Designing a nanobody against bacterial ribosomal protein bL9

The nanobody covers a patch of beta strands on bL9, a protein of the large ribosomal subunit. The patch mixes exposed hydrophobic side chains with serine and threonine, and has charged residues around its rim.

Target sequence: MRVILRTDVPKLGKTGEICEVSAGYARNFLLPQHLAYPATPGAEAKVADEQRIKQRRVEKEHRSLLELAGQLRDVSLTIAVTVGAQDQLYGSVNEREIVEALKQEYSIELEEKNLKLEEPIRQLGVYRVPVRLAENVESMVTVWVVKSDGQHQS

Starting nanobody: QVKLEESGGGLVQAGRSLRLSCAASEHTFSSLNLGWFRQAPGKERESVAVIFSKGDYTSYADSVKGRFTISRDNAKKTLYLQMNSLKPEDTAVYYCAADRPRRGSRDSWGQGTQVTVSS

Backbone model:
């Protein structure tokens, strides 16, 4: 009996795969639990169309991430901070401040987990902060941490 | 946009010195935050030294502290990097860069100058 999986089934297949199974396994397990449905010619054609659309969407998303990766390499952030004696920061610049600066200045929305900052920035300087957008899509942003004139407002 | 041009690179024996220069075309040079960066083959570009527009603050990568000195001459609109006690690990293309002068503009980068340190 041919069935189309609704979800990943261990040792059988992944969502959307067409599998040949015993009629008993289908009728007593897969179908009642909504893990699969019968593979009619119409259902198979619909699954093929859905896979084509999904693949197009995956490819479009990948291209968009590559474009963003390129854009990020050109991004420069200037974060002005208040310092005390000896030019020590009254805190740190972490992923949150960088994400906020990207959104406010470039309208780029990232999550803190996308930034690979090993430790919070506690000194003035220039930093190349790694960005991971996907498993195989990585980039960098340049962050200038500079001394405020004491009048800086975000 | 600030135009930046590096010079002073070349082949040098380990233990010797080089001085890099970066000429700028910006009228407001004294207000720029400036830096030297380097990129070795197959590596990401890394910060080497930075000098801030407030003139007195400098910052160095740990690998070059005590050996390299960044300085600026505002009258000549020139950024310098004095590189002493050079090591083979210092072999890279060296870039000068200027922080963007205003919101919505980009950092400026030179085309780079090759420094090769032979053992």
């Amino acid at each position: 009996m041919r069935v189309i999986l609704r979800t990943d089934v261990p040792k059988l297949g992944k969502t959307g795969e067409i599998c040949e199974v015993s009629a008993g396994y289908a009728r007593n397990f897969l179908l009642p639990q909504h893990l699969a449905y019968p593979a009619t010619p119409g259902a198979e054609a619909k699954v093929a169309d859905e896979q084509r659309i999904k693949q197009r969407r995956v490819e479009k998303e990948h291209r968009s991430l590559l474009e963003l990766a390129g854009q990020l390499r050109d991004v420069s952030l200037t974060i002005a901070v208040t310092v005390g004696a000896q030019d020590q920061l009254y805190g740190s610049v972490n992923e949150r401040e960088i994400v906020e600066a990207l959104k406010q200045e470039y309208s780029i929305e990232l999550e803190e987990k996308n930034l690979k900052l090993e430790e919070p920035i506690r000194q003035l300087g220039v930093y190349r902060v790694p960005v991971r957008l996907a498993e195989n899509v990585e980039s960098m942003v340049t962050v200038w941490v500079v001394k405020s004139d004491g009048q800086h407002q975000s | 946009q600030v135009k930046l041009e590096e010079s002073g690179g070349g082949l040098v024996q380990a233990g010797r010195s080089l001085r890099l220069s970066c000429a700028a075309s910006e009228h407001t040079f004294s207000s720029l935050n400036l830096g030297w960066f380097r990129q070795a083959p197959g590596k990401e570009r890394e910060s080497v030294a930075v000098i801030f527009s407030k003139g007195d603050y400098t910052s160095y990568a740990d690998s070059v502290k005590g050996r390299f000195t960044i300085s600026r001459d505002n009258a000549k609109k020139t950024l310098y990097l004095q590189m002493n006690s050079l090591k083979p690990e210092d072999t890279a293309v060296y870039y000068c860069a200027a922080d963007r002068p205003r919101r919505g503009s980009r950092d400026s980068w030179g085309q780079g100058t090759q420094v090769t340190v032979s053992s």

Both chains are numbered sequentially, without an antibody numbering scheme. All structures and changes in binding here are computed, and none has been checked by experiment. Each variant is built on the current lead and compared with it, beginning with the starting nanobody.

1. What happens when K54R swaps one positive side chain for another in CDR2? Predicted binding stays about the same, and the mutation is not kept. Lys54 forms a salt bridge with target Asp149, whereas arginine makes no steady contact, so this bridge probably contributes little.

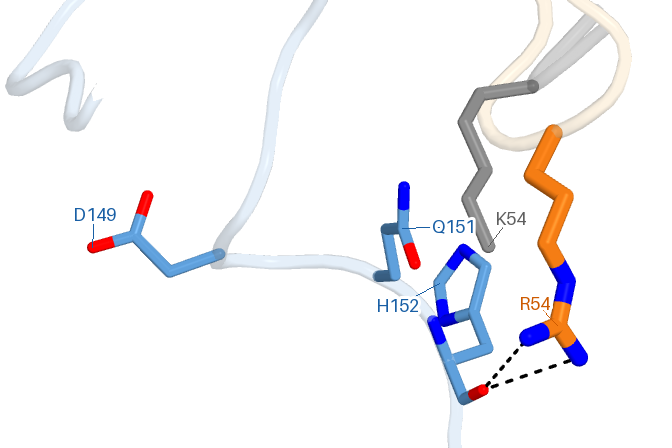
K54R near target Asp149, Gln151 and His152, with the old side chain gray, the new one orange and target residues blue. Only one of the repeated predictions is pictured each time, with dashes for its possible hydrogen bonds; the discussion ignores those that don't recur across predictions.

2. How does G35T in CDR1 fare? The modelled interaction gets weaker, and the current lead stands. Gly35 only grazes target Trp144, and with threonine the nanobody has no reliable placement. A branched side chain may need room that glycine leaves free.

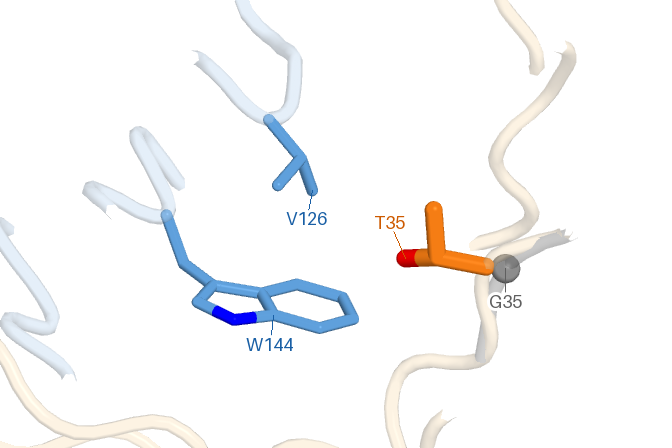
G35T, laid onto the earlier design's pose, with target Val126 and Trp144.

3. What does reversing a CDR3 charge with R100D do? Predicted binding hardly moves, so Arg100 stays. The arginine forms a salt bridge with target Glu105 and hydrogen-bonds to Tyr106 and the Ser76 backbone, while aspartate holds no steady contact. Binder Arg106 also loses its bridge to target Asp74. New contacts may compensate, including a bridge from binder Asp56 to target Lys147 and a backbone hydrogen bond from binder Arg45 to target Arg128.

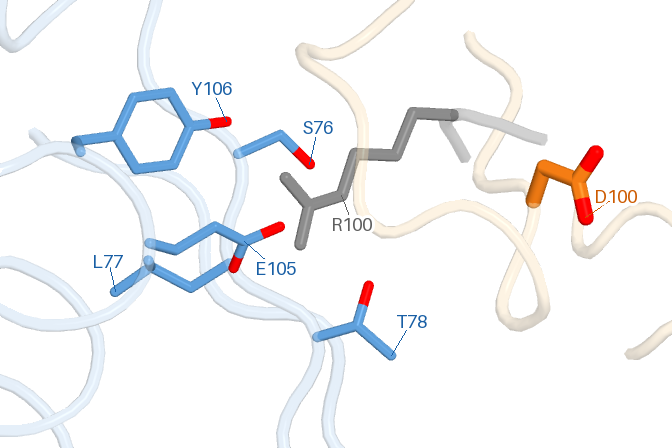
R100D with target Ser76, Leu77, Thr78, Glu105 and Tyr106.

4. What comes of placing an aromatic ring in CDR3 with D99Y? This variant is less likely to bind, by the model, and is dropped. Asp99 hydrogen-bonds to target Thr78 and rests against Trp144. Tyrosine yields no dependable pose, perhaps because its ring is too large for the site.

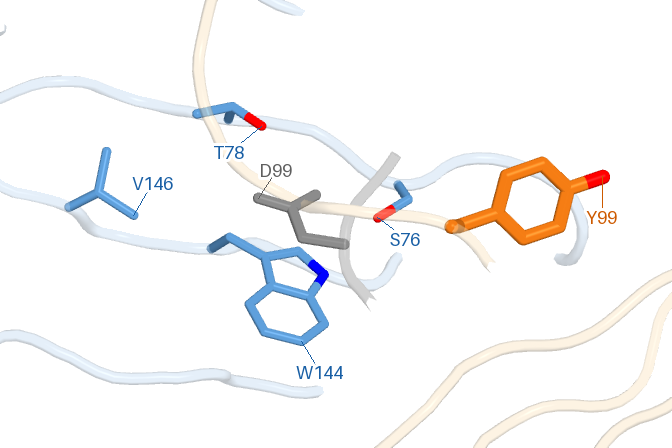
D99Y with target Ser76, Thr78, Trp144 and Val146.

5. And D99T, at the same position? The modelled interaction is essentially unchanged, and the current lead remains. Threonine still lies against target Trp144 but lacks the hydrogen bond to Thr78. Binder Phe52 gains contact with Trp144 and loses it with Leu124. A small polar residue seems tolerated here even without that bond.

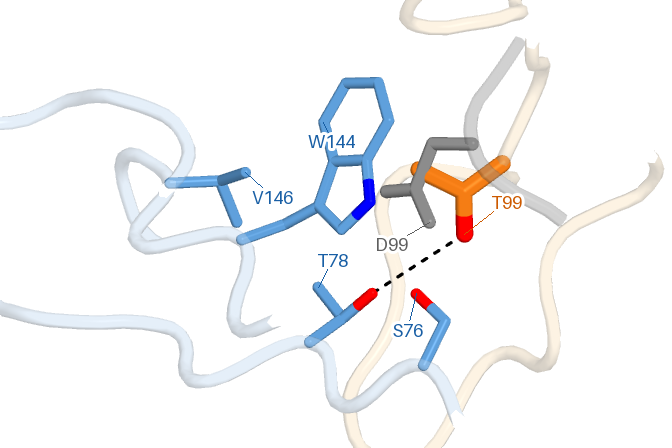
D99T with target Ser76, Thr78, Trp144 and Val146.

6. How does the hydrophobic mutation D99L compare? It is predicted to weaken binding and is set aside. Leucine cannot replace aspartate's hydrogen bond to target Thr78, and the complex has no well-defined pose. Together with tyrosine and threonine, this suggests that bulky, greasy side chains suit the site poorly despite the neighboring Trp144.

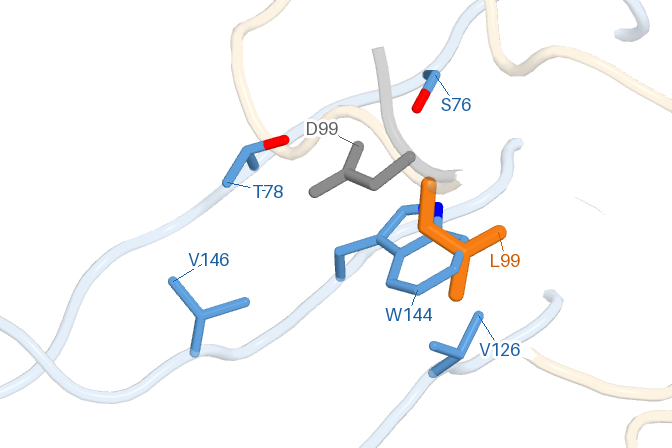
D99L, laid onto the earlier design's pose, with target Ser76, Thr78, Val126, Trp144 and Val146.

7. What follows from A98P, one step earlier in CDR3? The modelled interaction gets weaker, so alanine stays. Ala98 barely reaches target Trp144, and the proline variant cannot be placed with confidence. Proline restricts the backbone and removes its amide hydrogen, which may distort the base of the loop.

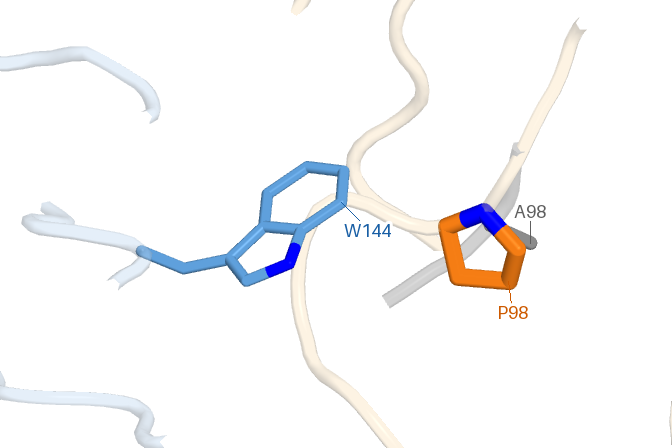
A98P, laid onto the earlier design's pose, with target Trp144.

8. What is the effect of N33L in CDR1? By the model, binding becomes less likely, and the mutation is discarded. Asn33 sits against target Trp144, but leucine leaves the pose uncertain. The amide's shape or polarity may matter, although the contacts do not say which.

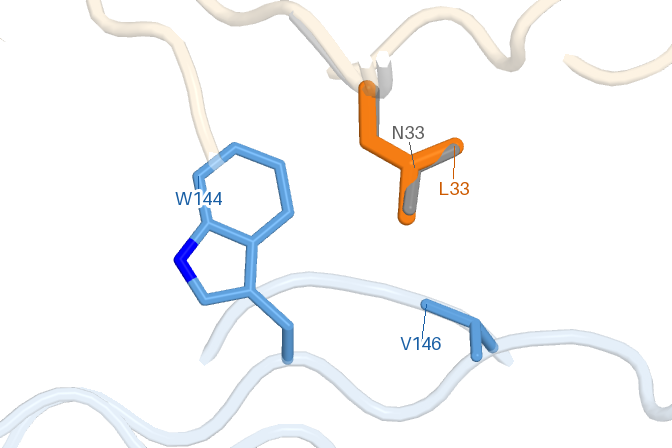
N33L, laid onto the earlier design's pose, with target Trp144 and Val146.

9. What if D99N turns the CDR3 acid into an amide? The modelled interaction gets stronger, and this variant becomes the current lead. Asparagine keeps both the hydrogen bond to target Thr78 and the packing on Trp144. Binder Ser105 gains a backbone hydrogen bond to target Tyr106, while Arg100 loses its links to target Glu105 and the Ser76 backbone. Asparagine plausibly preserves aspartate's fit while avoiding the cost of partly burying a charge.

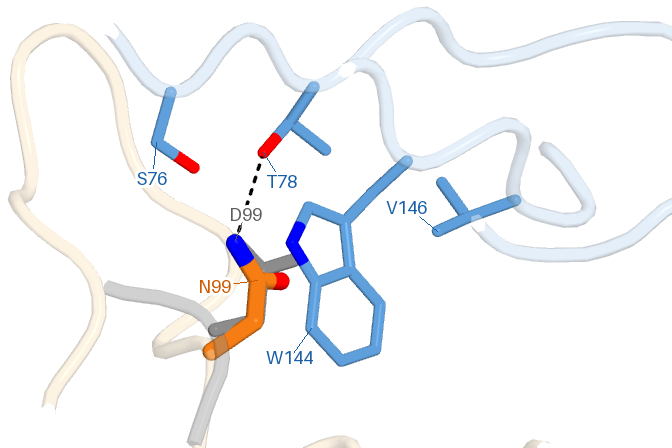
D99N with target Ser76, Thr78, Trp144 and Val146.

10. How do L34V in CDR1 and V50I in CDR2 work together? The pair is predicted to weaken binding, and neither is kept. Position 34 only brushes target Trp144 either way. Val50 touches target Gly125, Val126 and Trp144, but isoleucine loses Trp144. In the framework, Ser47 loses its packing and hydrogen bond with target Val126, and Phe37 loses target Arg128. The larger isoleucine may nudge the surfaces apart, though the two mutations cannot be judged separately.

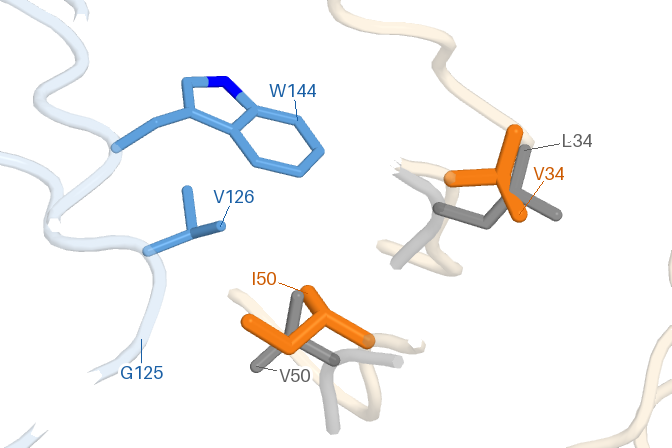
V50I and L34V with target Gly125, Val126 and Trp144.

11. What does replacing a CDR2 ring through F52L bring? Binding is predicted to strengthen, making this the current lead. Leucine packs against target Leu124 and Val146 just as phenylalanine does, and binder Ser105 loses its backbone bond to target Tyr106. These contacts do not explain the gain, but the smaller side chain may fit the hydrophobic patch more comfortably.

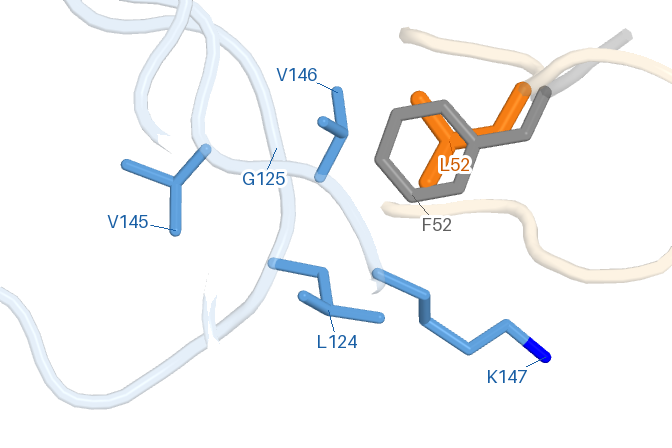
F52L with target Leu124, Gly125, Val145, Val146 and Lys147.

12. What about L52M combined with A97F in CDR3? The modelled interaction gets far weaker, and the current lead holds. Leu52 lies on target Leu124 and Val146, and Ala97 skims Trp144, but the variant has no trustworthy pose. Phenylalanine may crowd the loop base, or flexible methionine may pack less well, and either or both could be responsible.

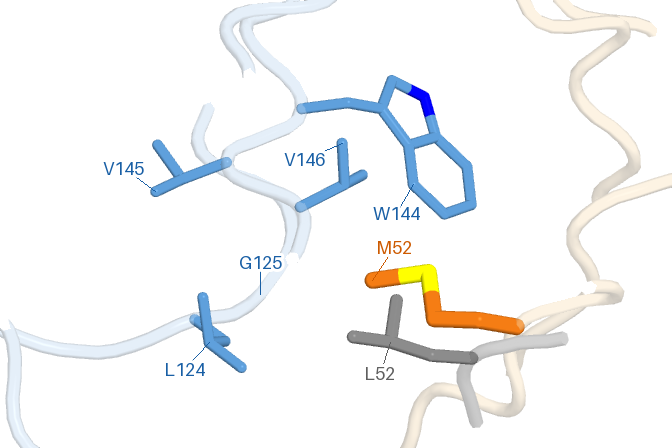
L52M with target Leu124, Gly125, Trp144, Val145 and Val146.

13. Where do L34F in CDR1 and S105D in CDR3 take the design? It is more likely to bind, by the model, and both mutations enter the current lead. Before and after, position 34 only grazes target Trp144, and position 105 only grazes target Ser76 and Tyr106. The contacts therefore offer no explanation. An effect on the nanobody's own loops is possible, but neither mutation can be credited alone.

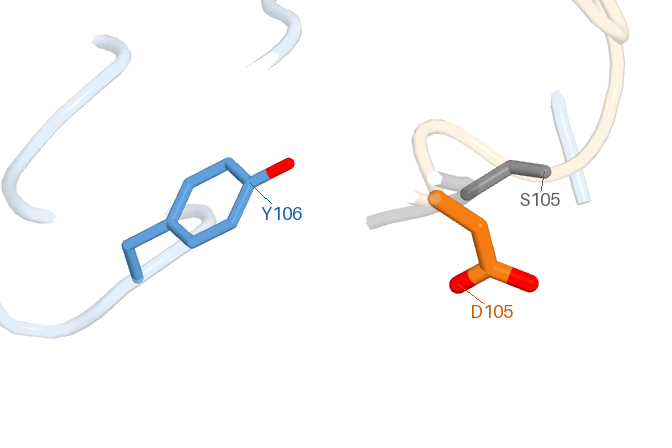
S105D with target Tyr106.

14. How does the nanobody respond to G35P? Predicted binding weakens sharply, so glycine remains. Its light touch on target Trp144 gives way to a complex with no settled pose. As with threonine, added bulk may be the trouble, and proline could also disrupt the strand's backbone hydrogen bonding.

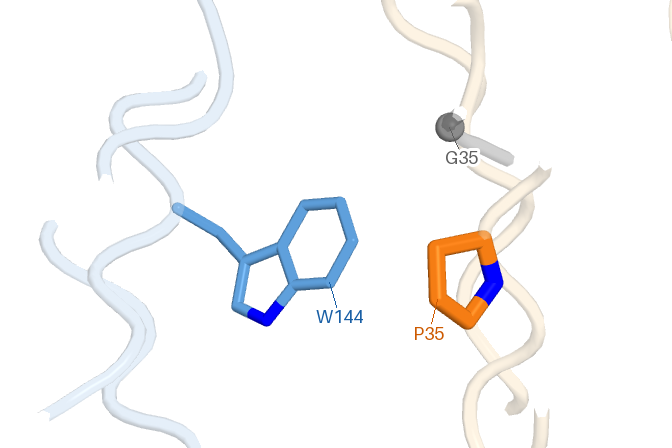
G35P with target Trp144.

15. What results from pairing G35M with N99D? The modelled interaction becomes much weaker, and both mutations are rejected. The nanobody adopts a different pose, with Met35 against target Gly125 and Trp144. Asn99 hydrogen-bonds to target Ser76 and Thr78, whereas Asp99 bonds to Ser76 and Trp144, and both pack on that ring. Methionine may force the shift, but the return to aspartate undoes an earlier predicted gain and could share the blame.

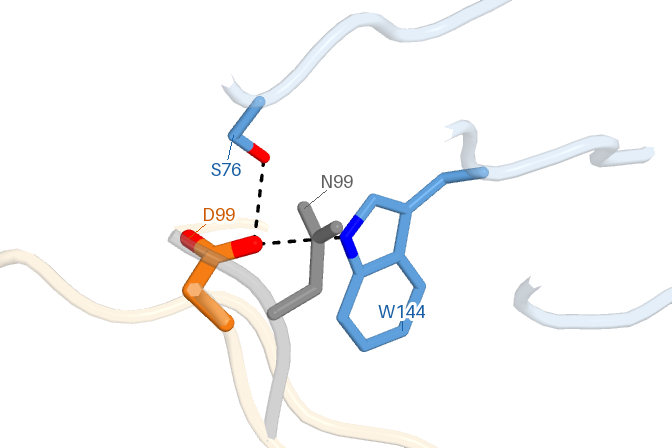
N99D with target Ser76 and Trp144, the old binder laid onto the new pose.

The best design overall is variant 13, carrying L34F, F52L, D99N and S105D. It is predicted to bind far better than the starting nanobody, with moderate confidence in the modelled interface.

Final nanobody: QVKLEESGGGLVQAGRSLRLSCAASEHTFSSLNFGWFRQAPGKERESVAVILSKGDYTSYADSVKGRFTISRDNAKKTLYLQMNSLKPEDTAVYYCAANRPRRGDRDSWGQGTQVTVSS

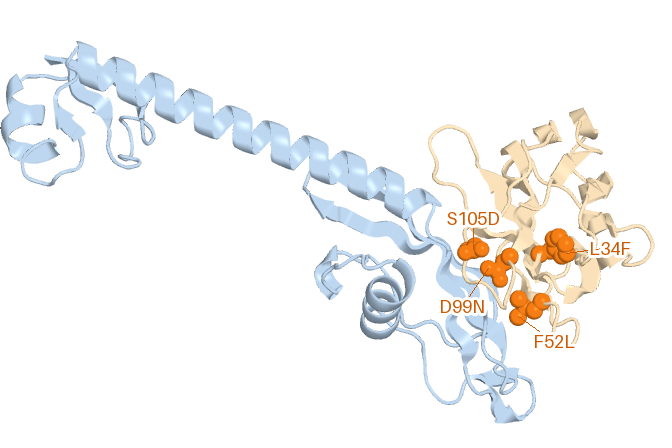
The final complex, with the target pale blue, the binder pale orange and side chains that differ from the start as orange spheres.

The predictions favor a binder that fits closely around target Trp144, here through Asn33, Val50, Leu52, Asn99 and Asp107. At position 99 they prefer a small, neutral polar side chain that can hydrogen-bond to target Ser76 and Thr78. The hydrophobic stretch of target Leu124, Val126 and Val146 is covered by binder Phe37, Val50, Leu52 and Tyr57, with leucine preferred to phenylalanine at 52. Phe34 and Asp105 are favored as a pair.

At the rim, binder Glu44, Lys54 and Arg106 form salt bridges with target Arg73, Asp149 and Asp74, respectively, although some rim bridges can be lost with little predicted effect. The models favor keeping glycine at binder position 35 and avoiding leucine at 33, proline at 98 and large hydrophobic side chains at 99.